Mutations in a nanobody directed at a DUF5678 domain protein

The target was a DUF5678 domain-containing protein from Candidatus Dojkabacteria.

Target sequence: MYHAIILENSLTDPDSFLEEYVPFAIKHLTDSGWIVQGVEVKDSEIDAFTAALQEQMQQGPWYNHMYNESGELTIVFKDRIYRVETPDDIMPVWEYAKELNIPEEQLQFEPASFEEEEEFFTNGSAD

Starting nanobody, numbered sequentially along the chain: EVQLVESGGGLVQPGGSLRLSCAASGRNVSRLSFGWFRQAPGQEREFVALITRSGVFSDYSDSAKGRFTISRDNAKNTVYLQMNSLKPEDTGVYFCAAAHPLFYEWEYWGQGTQVTVSS

The two are predicted to dock like this:
């Protein structure tokens, strides 16, 4: 099972893309007003999901990410996909993100876990 | 609940050094990324430095590069900012912040510690 963390603002038509999925969580970010959804994706469907997600992304400094129970991280940019299994895999992602002018404070491309996502979605209120 | 408490601020002459500390407490604080931000009077809060959860990667604003070093000690749940070659422009309130990696915003903030660089 994969969990995909989708930034709605990165998609050209988020309502259309996400209508097939029931999110396990939604959070409105207080600083940006951006909307983040967490969705579950079966292992058998992850490759098709990743391709469809990338197709729906806008050009520009956007990324989305997904991970499984073992903590394998996939980072999806409009024109690139990176897999991060160890900290050594992060450097190419960082270099590409800087080429896209992603703000320095967002360059935190380390493997995530299902426990960390729960803390994120329950700890921050979107009020 | 995660709490962050900064210390180590003070008055220093130009060219001097300070070491700021951020003590983190709460559930799973070792799994967070940490950053330092600063705010001068009449200005917006600005990014200074971050260190990732693993400590393998750190990054700095242009104004901090080469002068400041961020580090963390997970055994003590403490994050440090070593500030060298301080300039009057570095004057401000320095805030520790923490975030879950990959989740787009800094969720936890300390109260700040004042740093004043003047002759």
């Amino acid at each position: 099972m994969y969990h995909a963390i989708i930034l709605e603002n990165s998609l050209t038509d988020p309502d259309s893309f996400l209508e097939e999925y029931v999110p396990f969580a939604i959070k409105h970010l207080t600083d940006s007003g951006w909307i983040v959804q967490g969705v579950e994706v079966k292992d058998s469907e992850i490759d098709a999901f990743t391709a469809a997600l990338q197709e729906q992304m806008q050009q520009g400094p956007w990324y989305n990410h997904m991970y499984n129970e073992s903590g394998e991280l996939t980072i999806v940019f409009k024109d690139r996909i990176y897999r991060v299994e160890t900290p050594d895999d992060i450097m190419p992602v960082w270099e590409y993100a800087k080429e896209l002018n992603i703000p320095e404070e967002q360059l935190q491309f380390e493997p995530a876990s299902f426990e960390e996502e729960e803390e994120f979605f329950t700890n921050g209120s979107a009020d | 609940e995660v709490q962050l408490v900064e210390s180590g601020g003070g008055l220093v002459q130009p060219g001097g050094s300070l070491r700021l500390s951020c003590a983190a407490s709460g559930r799973n604080v070792s799994r967070l990324s940490f950053g330092w931000f600063r705010q001068a009077p009449g200005q917006e809060r600005e990014f200074v430095a971050l260190i990732t959860r693993s400590g393998v990667f750190s990054d700095y604003s242009d104004s901090a590069k080469g002068r400041f070093t961020i580090s963390r000690d997970n055994a003590k749940n403490t994050v440090y900012l070593q500030m060298n070659s301080l300039k009057p422009e570095d004057t401000g309130v320095y805030f520790c912040a923490a975030a879950h990696p990959l989740f787009y915003e800094w969720e936890y903030w300390g109260q700040g510690t004042q740093v004043t660089v003047s002759s």

All structures and effects on binding were computed predictions, not measurements.

Mutant 1. R53K changed a CDR2 arginine that formed a salt bridge with target E116 and hydrogen bonds with target E110 and P111. Calculations indicated that the mutation favored complex formation, and it became the template for the next mutant. Lysine kept these interactions and also rested against E110, while binder R31 gained a salt bridge to target E119. The slimmer cation may have fitted this acidic surface better.

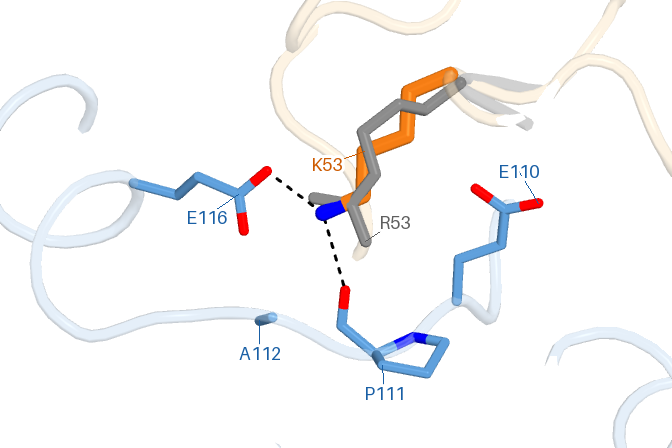
R53K beside target E110, P111, A112 and E116, with the old side chain gray, the new one orange and target residues blue. In every panel, a dashed line is a polar contact in that particular model; the text counts only contacts that most of the models share.

Mutant 2. H100V/W106Y altered CDR3, where H100 lay against target E119 and F120, and W106 against target E105 and Q108. In a word, the predicted result was better, and both mutations entered the template. V100 additionally reached target E116, and Y106 kept the tryptophan's neighbors, though not its hydrogen bond to the target E105 backbone. Binder L102 gained backbone hydrogen bonds to target Y63 and Q108. Smaller side chains may have let the loop settle closer, but neither mutation could be credited separately.

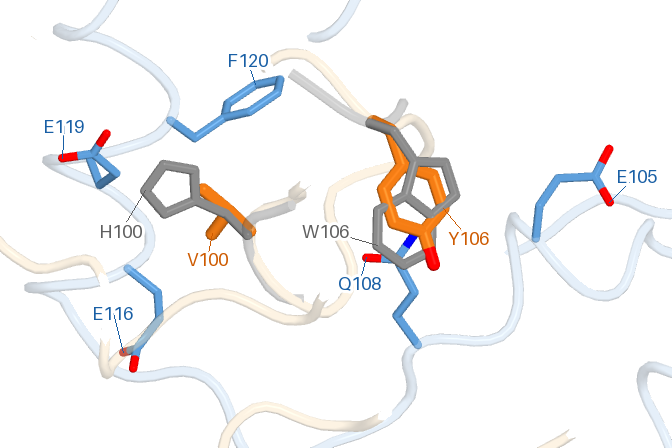
H100V/W106Y with target E105, Q108, E116, E119 and F120.

Mutant 3. Y106N removed the ring that lay against target E105 and Q108. In modelled binding, this made the nanobody far inferior to the template, and it was discarded. No reliable arrangement of the complex emerged. Asparagine probably lacked the broad surface that both tryptophan and tyrosine had offered.

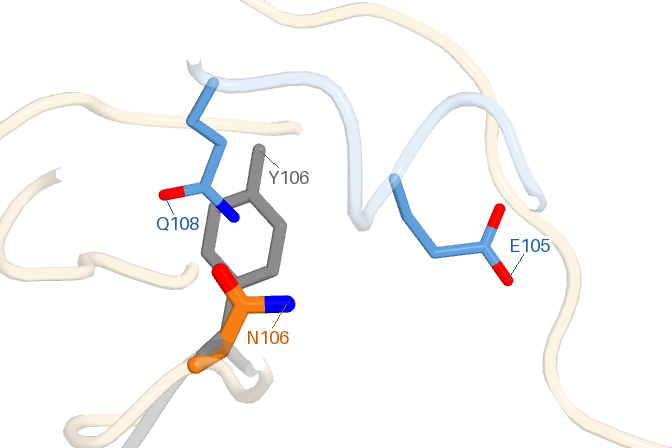
Y106N laid onto the template's pose, with target E105 and Q108.

Mutant 4. N28T/R31S changed CDR1, where N28 grazed target E119 and R31 formed salt bridges with target E115 and E116. Next to the template, the mutant was predicted to bind worse, and it was dropped. T28 remained peripheral, and S31 touched E116 without pairing with its charge. Losing a cation beside this acidic helix was a plausible cause, although it was not tested alone.

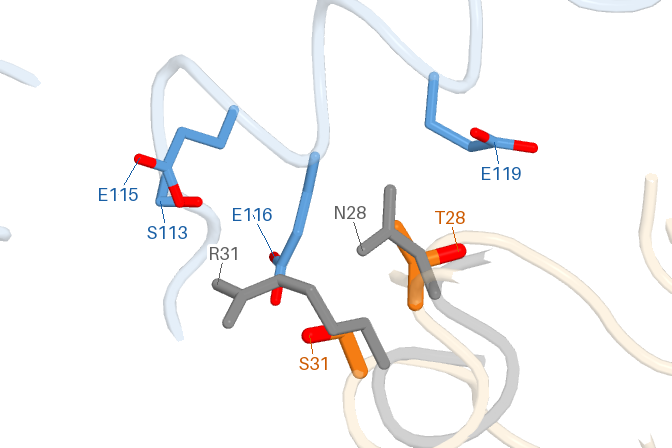
N28T/R31S with target S113, E115, E116 and E119.

Mutant 5. T52H/S54R replaced CDR2 residues that each hydrogen-bonded to target E110, with T52 also touching target W94. Applied to the template, the pair strongly disfavored computed binding and was rejected. The nanobody could not be placed with confidence. Although arginine complements glutamate in charge, the larger side chains may have crowded a site suited to small hydroxyl groups.

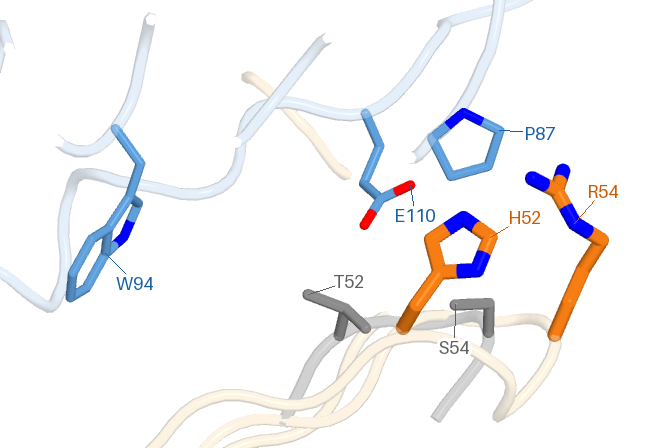
T52H/S54R with target P87, W94 and E110.

Mutant 6. F57N/F103V removed a CDR2 ring lying against target M91 and W94 and a CDR3 ring among target I5, H65, E116, E117 and F120. Predicted binding afterward was about the same, and the template stood. V103 retained only F120, whereas N57 touched target I90 and W94 and hydrogen-bonded to target E110 and the P87 backbone. New polar bonds may have offset lost packing, or neither ring may have mattered greatly.

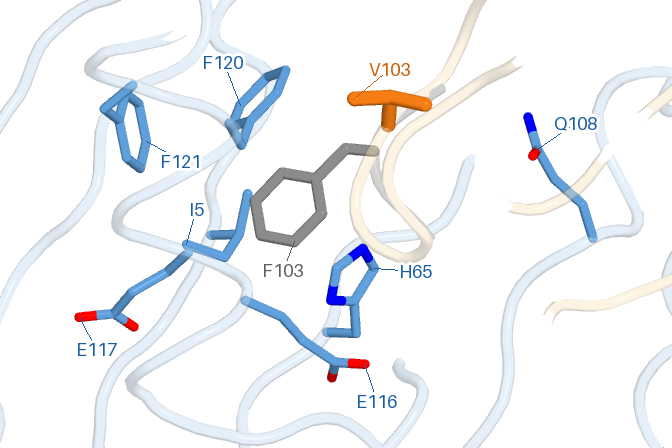
F103V with target I5, H65, Q108, E116, E117, F120 and F121.

Mutant 7. R31L/Y106E replaced the arginine paired with target E115 and E116 and the tyrosine beside target E105 and Q108. The calculations indicated that this greatly disfavored complex formation, so it was not kept. No dependable binding mode was found. Both mutations made the binder more negative against an acidic surface, and loss of the ring at 106 had already been costly alone.

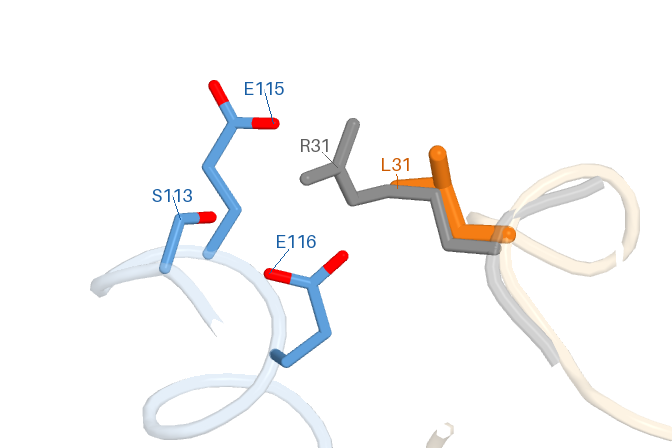
R31L laid onto the template's pose, with target S113, E115 and E116.

Mutant 8. V100F enlarged the CDR3 residue that touched target E116, E119 and F120. The computed verdict was worse, and valine stayed. Phenylalanine kept E119 and F120 but lost E116, while the R31 salt bridge to target E116 and the L102 hydrogen bond to target Y63 disappeared. Despite some new CDR1 contacts, the ring seemed to disturb the fit of its neighbors.

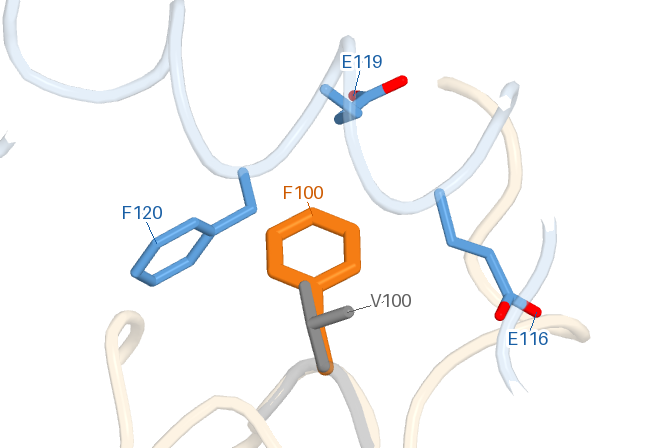
V100F with target E116, E119 and F120.

Mutant 9. V100Y/L102R changed the same valine together with a leucine nestled among target H65, L73, I75, F109 and A112. In predicted binding, the mutant was far inferior to the template and was set aside. Y100 lost target E116. R102 hydrogen-bonded to target H65 and the E110 backbone but no longer touched I75 or F109. Placing a charge in a largely nonpolar pocket probably added to the cost of a ring at 100.

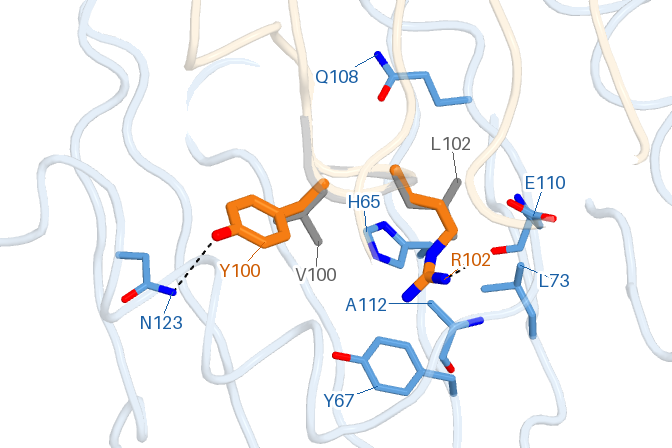
V100Y/L102R with target H65, Y67, L73, Q108, E110, A112 and N123.

Mutant 10. Y104F/Y106P altered two CDR3 tyrosines. Y104 lay among target L7, L29, V36 and Y63 and hydrogen-bonded to the Y63 backbone, while Y106 adjoined target E105 and Q108. Compared with the template, the mutant was expected to bind much worse, and it was abandoned. Its position on the target was uncertain. Proline removed the ring at 106 and may have distorted the loop, so the value of the Y104 hydroxyl remained unknown.

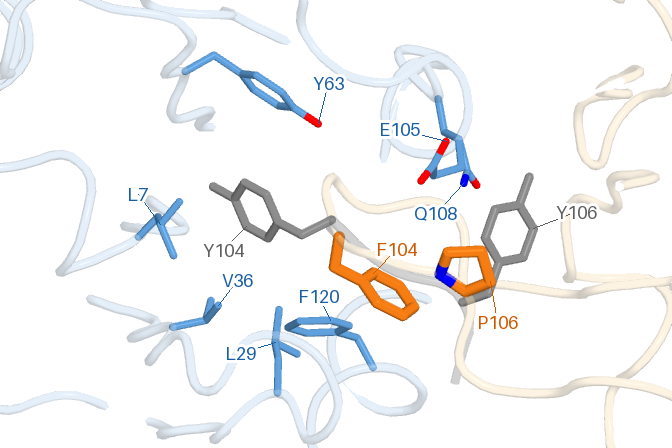
Y104F/Y106P with target L7, L29, V36, Y63, E105, Q108 and F120.

Mutant 11. S33G/A99M changed residues in CDR1 and CDR3 that only brushed target Q108, with S33 also skimming target E110. Introduced into the template, the pair favored predicted binding and was carried forward. M99 lay against Q108, and the backbone of binder F34 gained a hydrogen bond to that residue. Glycine may have made room while methionine filled a gap, though their contributions were not separated.

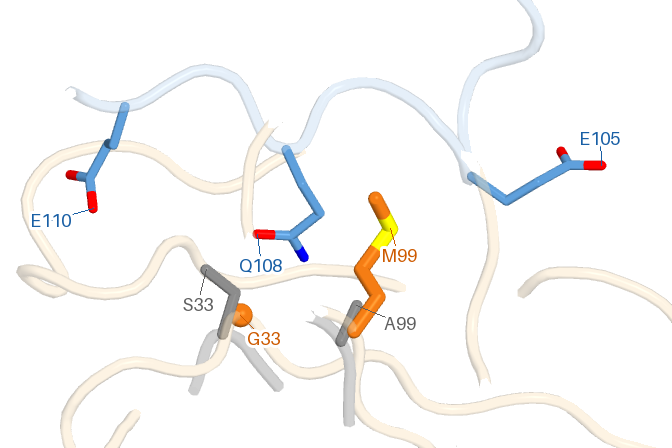
S33G/A99M with target E105, Q108 and E110.

Mutant 12. E105M/Y108R altered CDR3, where binder E105 hydrogen-bonded to the backbone of target T30, D31 and S32 and to the S32 side chain, and Y108 hydrogen-bonded to target E119. Modelled binding became much weaker, and neither mutation was retained. No trustworthy complex was obtained. Methionine removed a like charge near D31 but could not replace the carboxylate's hydrogen bonds, which may have mattered more. Y108R could also have contributed.

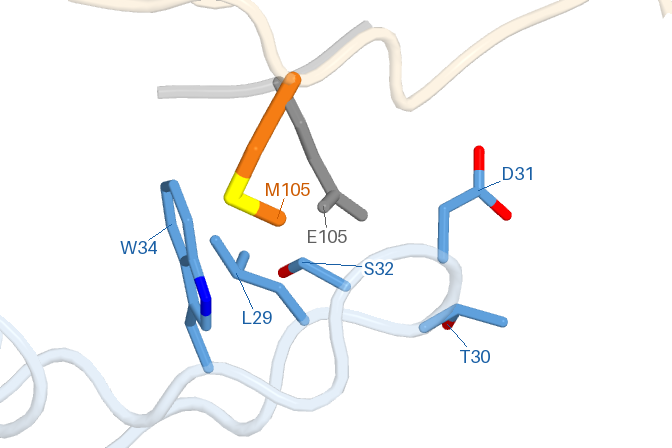
E105M laid onto the template's pose, with target L29, T30, D31, S32 and W34.

Mutant 13. L32Y/L50I changed a CDR1 leucine just within reach of target E119 and a CDR2 leucine against target W94, E105 and L107. By calculation, the pair was roughly neutral toward complex formation, leaving the template unchanged. Y32 hydrogen-bonded to target E119 and N123, but binder Y108 lost its bond to E119, and I50 lost W94. Gains and losses apparently balanced.

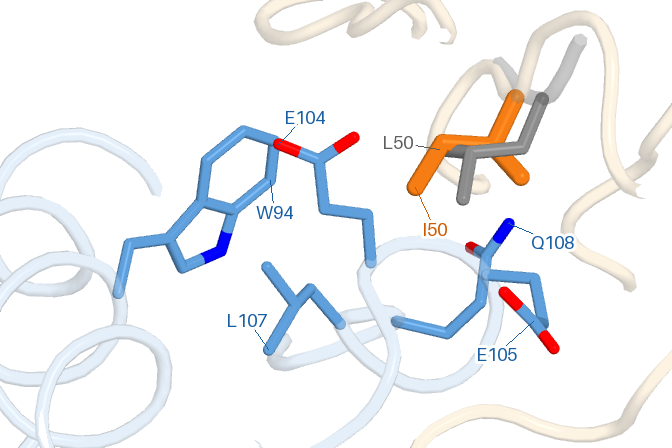
L50I with target W94, E104, E105, L107 and Q108.

Mutant 14. G55S/Y108H replaced a CDR2 glycine that scarcely met target E110 and the tyrosine bonded to target E119. In short, the prediction was far worse, and the mutant was dropped. Neither new residue held a consistent contact with the target. This hardly explained so large an effect, since mutant 13 had tolerated losing the Y108 bond. The CDR2 turn may have needed glycine's backbone freedom.

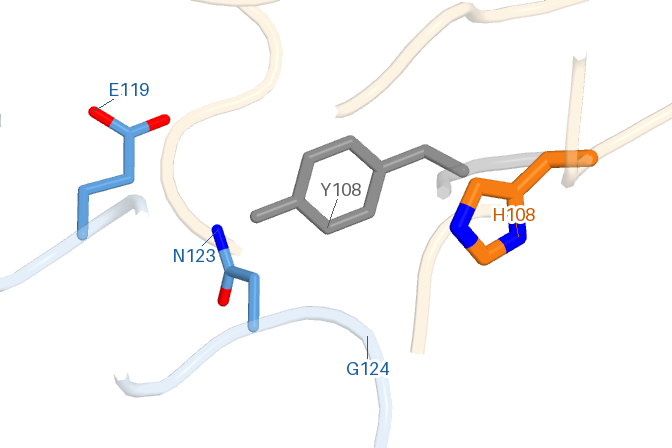
Y108H with target E119, N123 and G124.

Mutant 15. Y104D replaced the tyrosine that now sat among target L7, W34, V36 and Y63. For binding the target, it was predicted to leave the nanobody far inferior to the template, so tyrosine remained. The complex had no well-defined geometry. A short, charged side chain presumably could neither fill this hydrophobic site nor repay the cost of shedding its water.

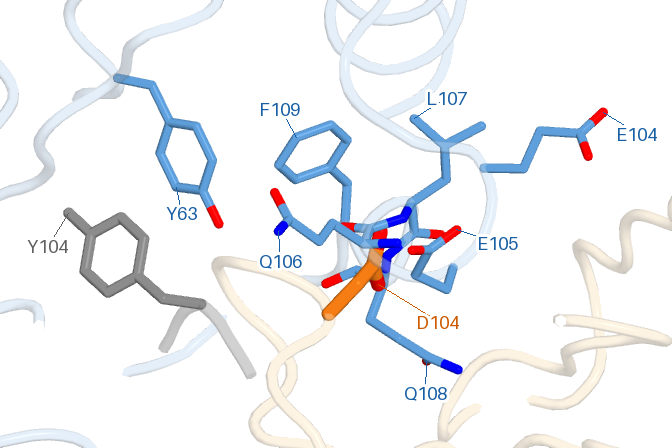
Y104D laid onto the template's pose, with target Y63, E104, E105, Q106, L107, Q108 and F109.

Mutant 16. T52K/L102V changed the threonine beside target W94 and E110 and the leucine enclosed by target Y63, H65, L73, I75 and F109. Beside the template, the mutant was computed to bind far worse and was rejected. No convincing placement resulted. Lysine may have been too long for its site and valine too short for its pocket, and either could have been responsible.

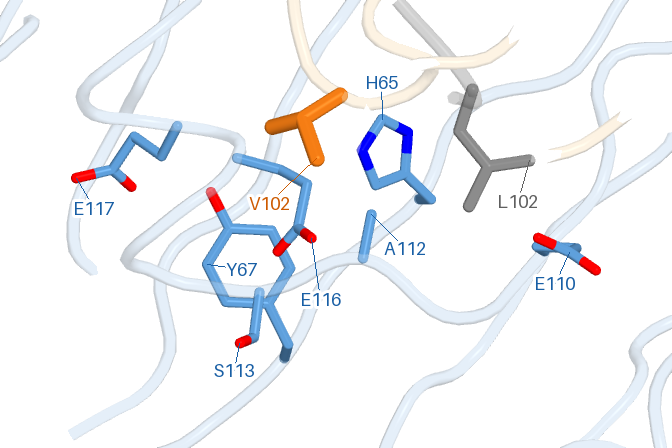
L102V laid onto the template's pose, with target H65, Y67, E110, A112, S113, E116 and E117.

Mutant 17. R31S/V100F replaced the arginine that touched target E115 and paired with E116, and the valine against target E116, E119 and F120. In the template, this combination disfavored modelled binding and was not adopted. S31 touched E116 without a salt bridge. F100 kept the valine's partners, but binder F103 lost target E116 and binder Y108 lost its bond to target E119. Because V100F alone had been unfavorable, the serine's share was unclear.

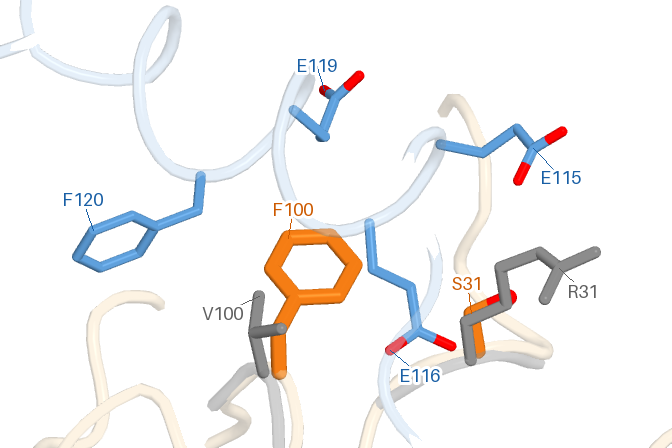
R31S/V100F with target E115, E116, E119 and F120.

Mutant 18. T52I removed the hydroxyl from the threonine that touched target W94 and hydrogen-bonded to target E110. Expected binding was about the same, and threonine was kept. Isoleucine rested against E110 but lost both the hydrogen bond and W94. That bond therefore seemed dispensable, suggesting that a compact, branched shape mattered more here than polarity.

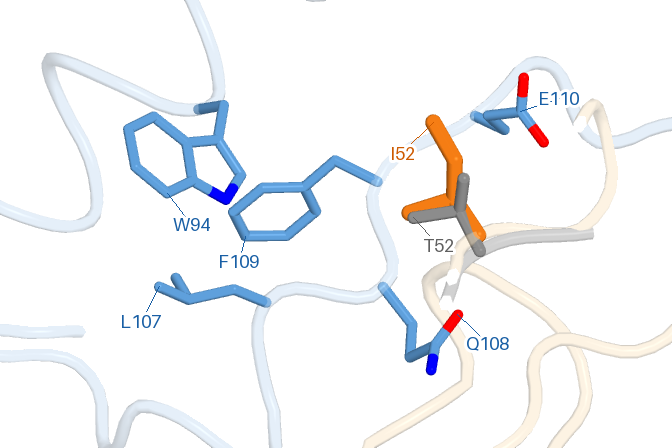
T52I with target W94, L107, Q108, F109 and E110.

The best design was mutant 11, carrying S33G/R53K/A99M/H100V/W106Y. It was predicted to bind far better than the starting nanobody, although its modelled interface was only moderately confident.

Final sequence: EVQLVESGGGLVQPGGSLRLSCAASGRNVSRLGFGWFRQAPGQEREFVALITKSGVFSDYSDSAKGRFTISRDNAKNTVYLQMNSLKPEDTGVYFCAAMVPLFYEYEYWGQGTQVTVSS

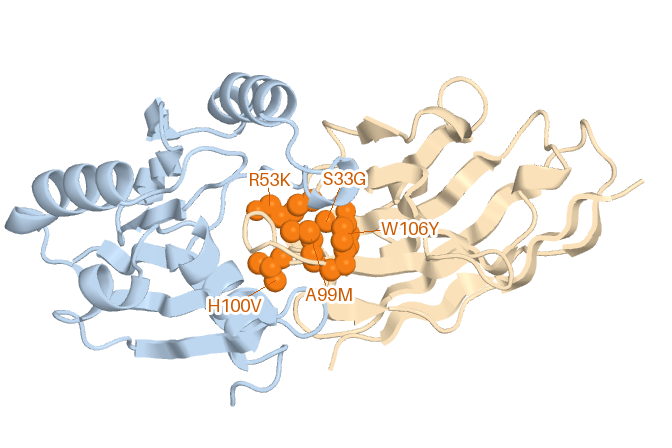
The final complex, with the target pale blue, the binder pale orange and side chains that differ from the start as orange spheres.

Overall, the predictions favored an interface carried by CDR3, with the clearest evidence for aromatic residues at binder 104, in the hydrophobic site around target L7, V36 and Y63, and at binder 106, beside target E105 and Q108. They preferred compact valine to an aromatic at binder 100, and lysine to arginine at binder 53, near target E116. Paired mutations gave less direct support for binder G33 and M99 around target Q108, binder L102 against target L73, I75 and F109, binder E105 at the target T30–S32 loop, and binder R31 by the acidic helix. They also supported keeping binder S54, G55 and Y108, while binder 52 accepted threonine or isoleucine. The changes to avoid were short polar or acidic replacements for the tyrosines at 104 and 106, a ring at 100 and, more tentatively, a charged or shorter residue at 102 or bulky side chains beside target E110.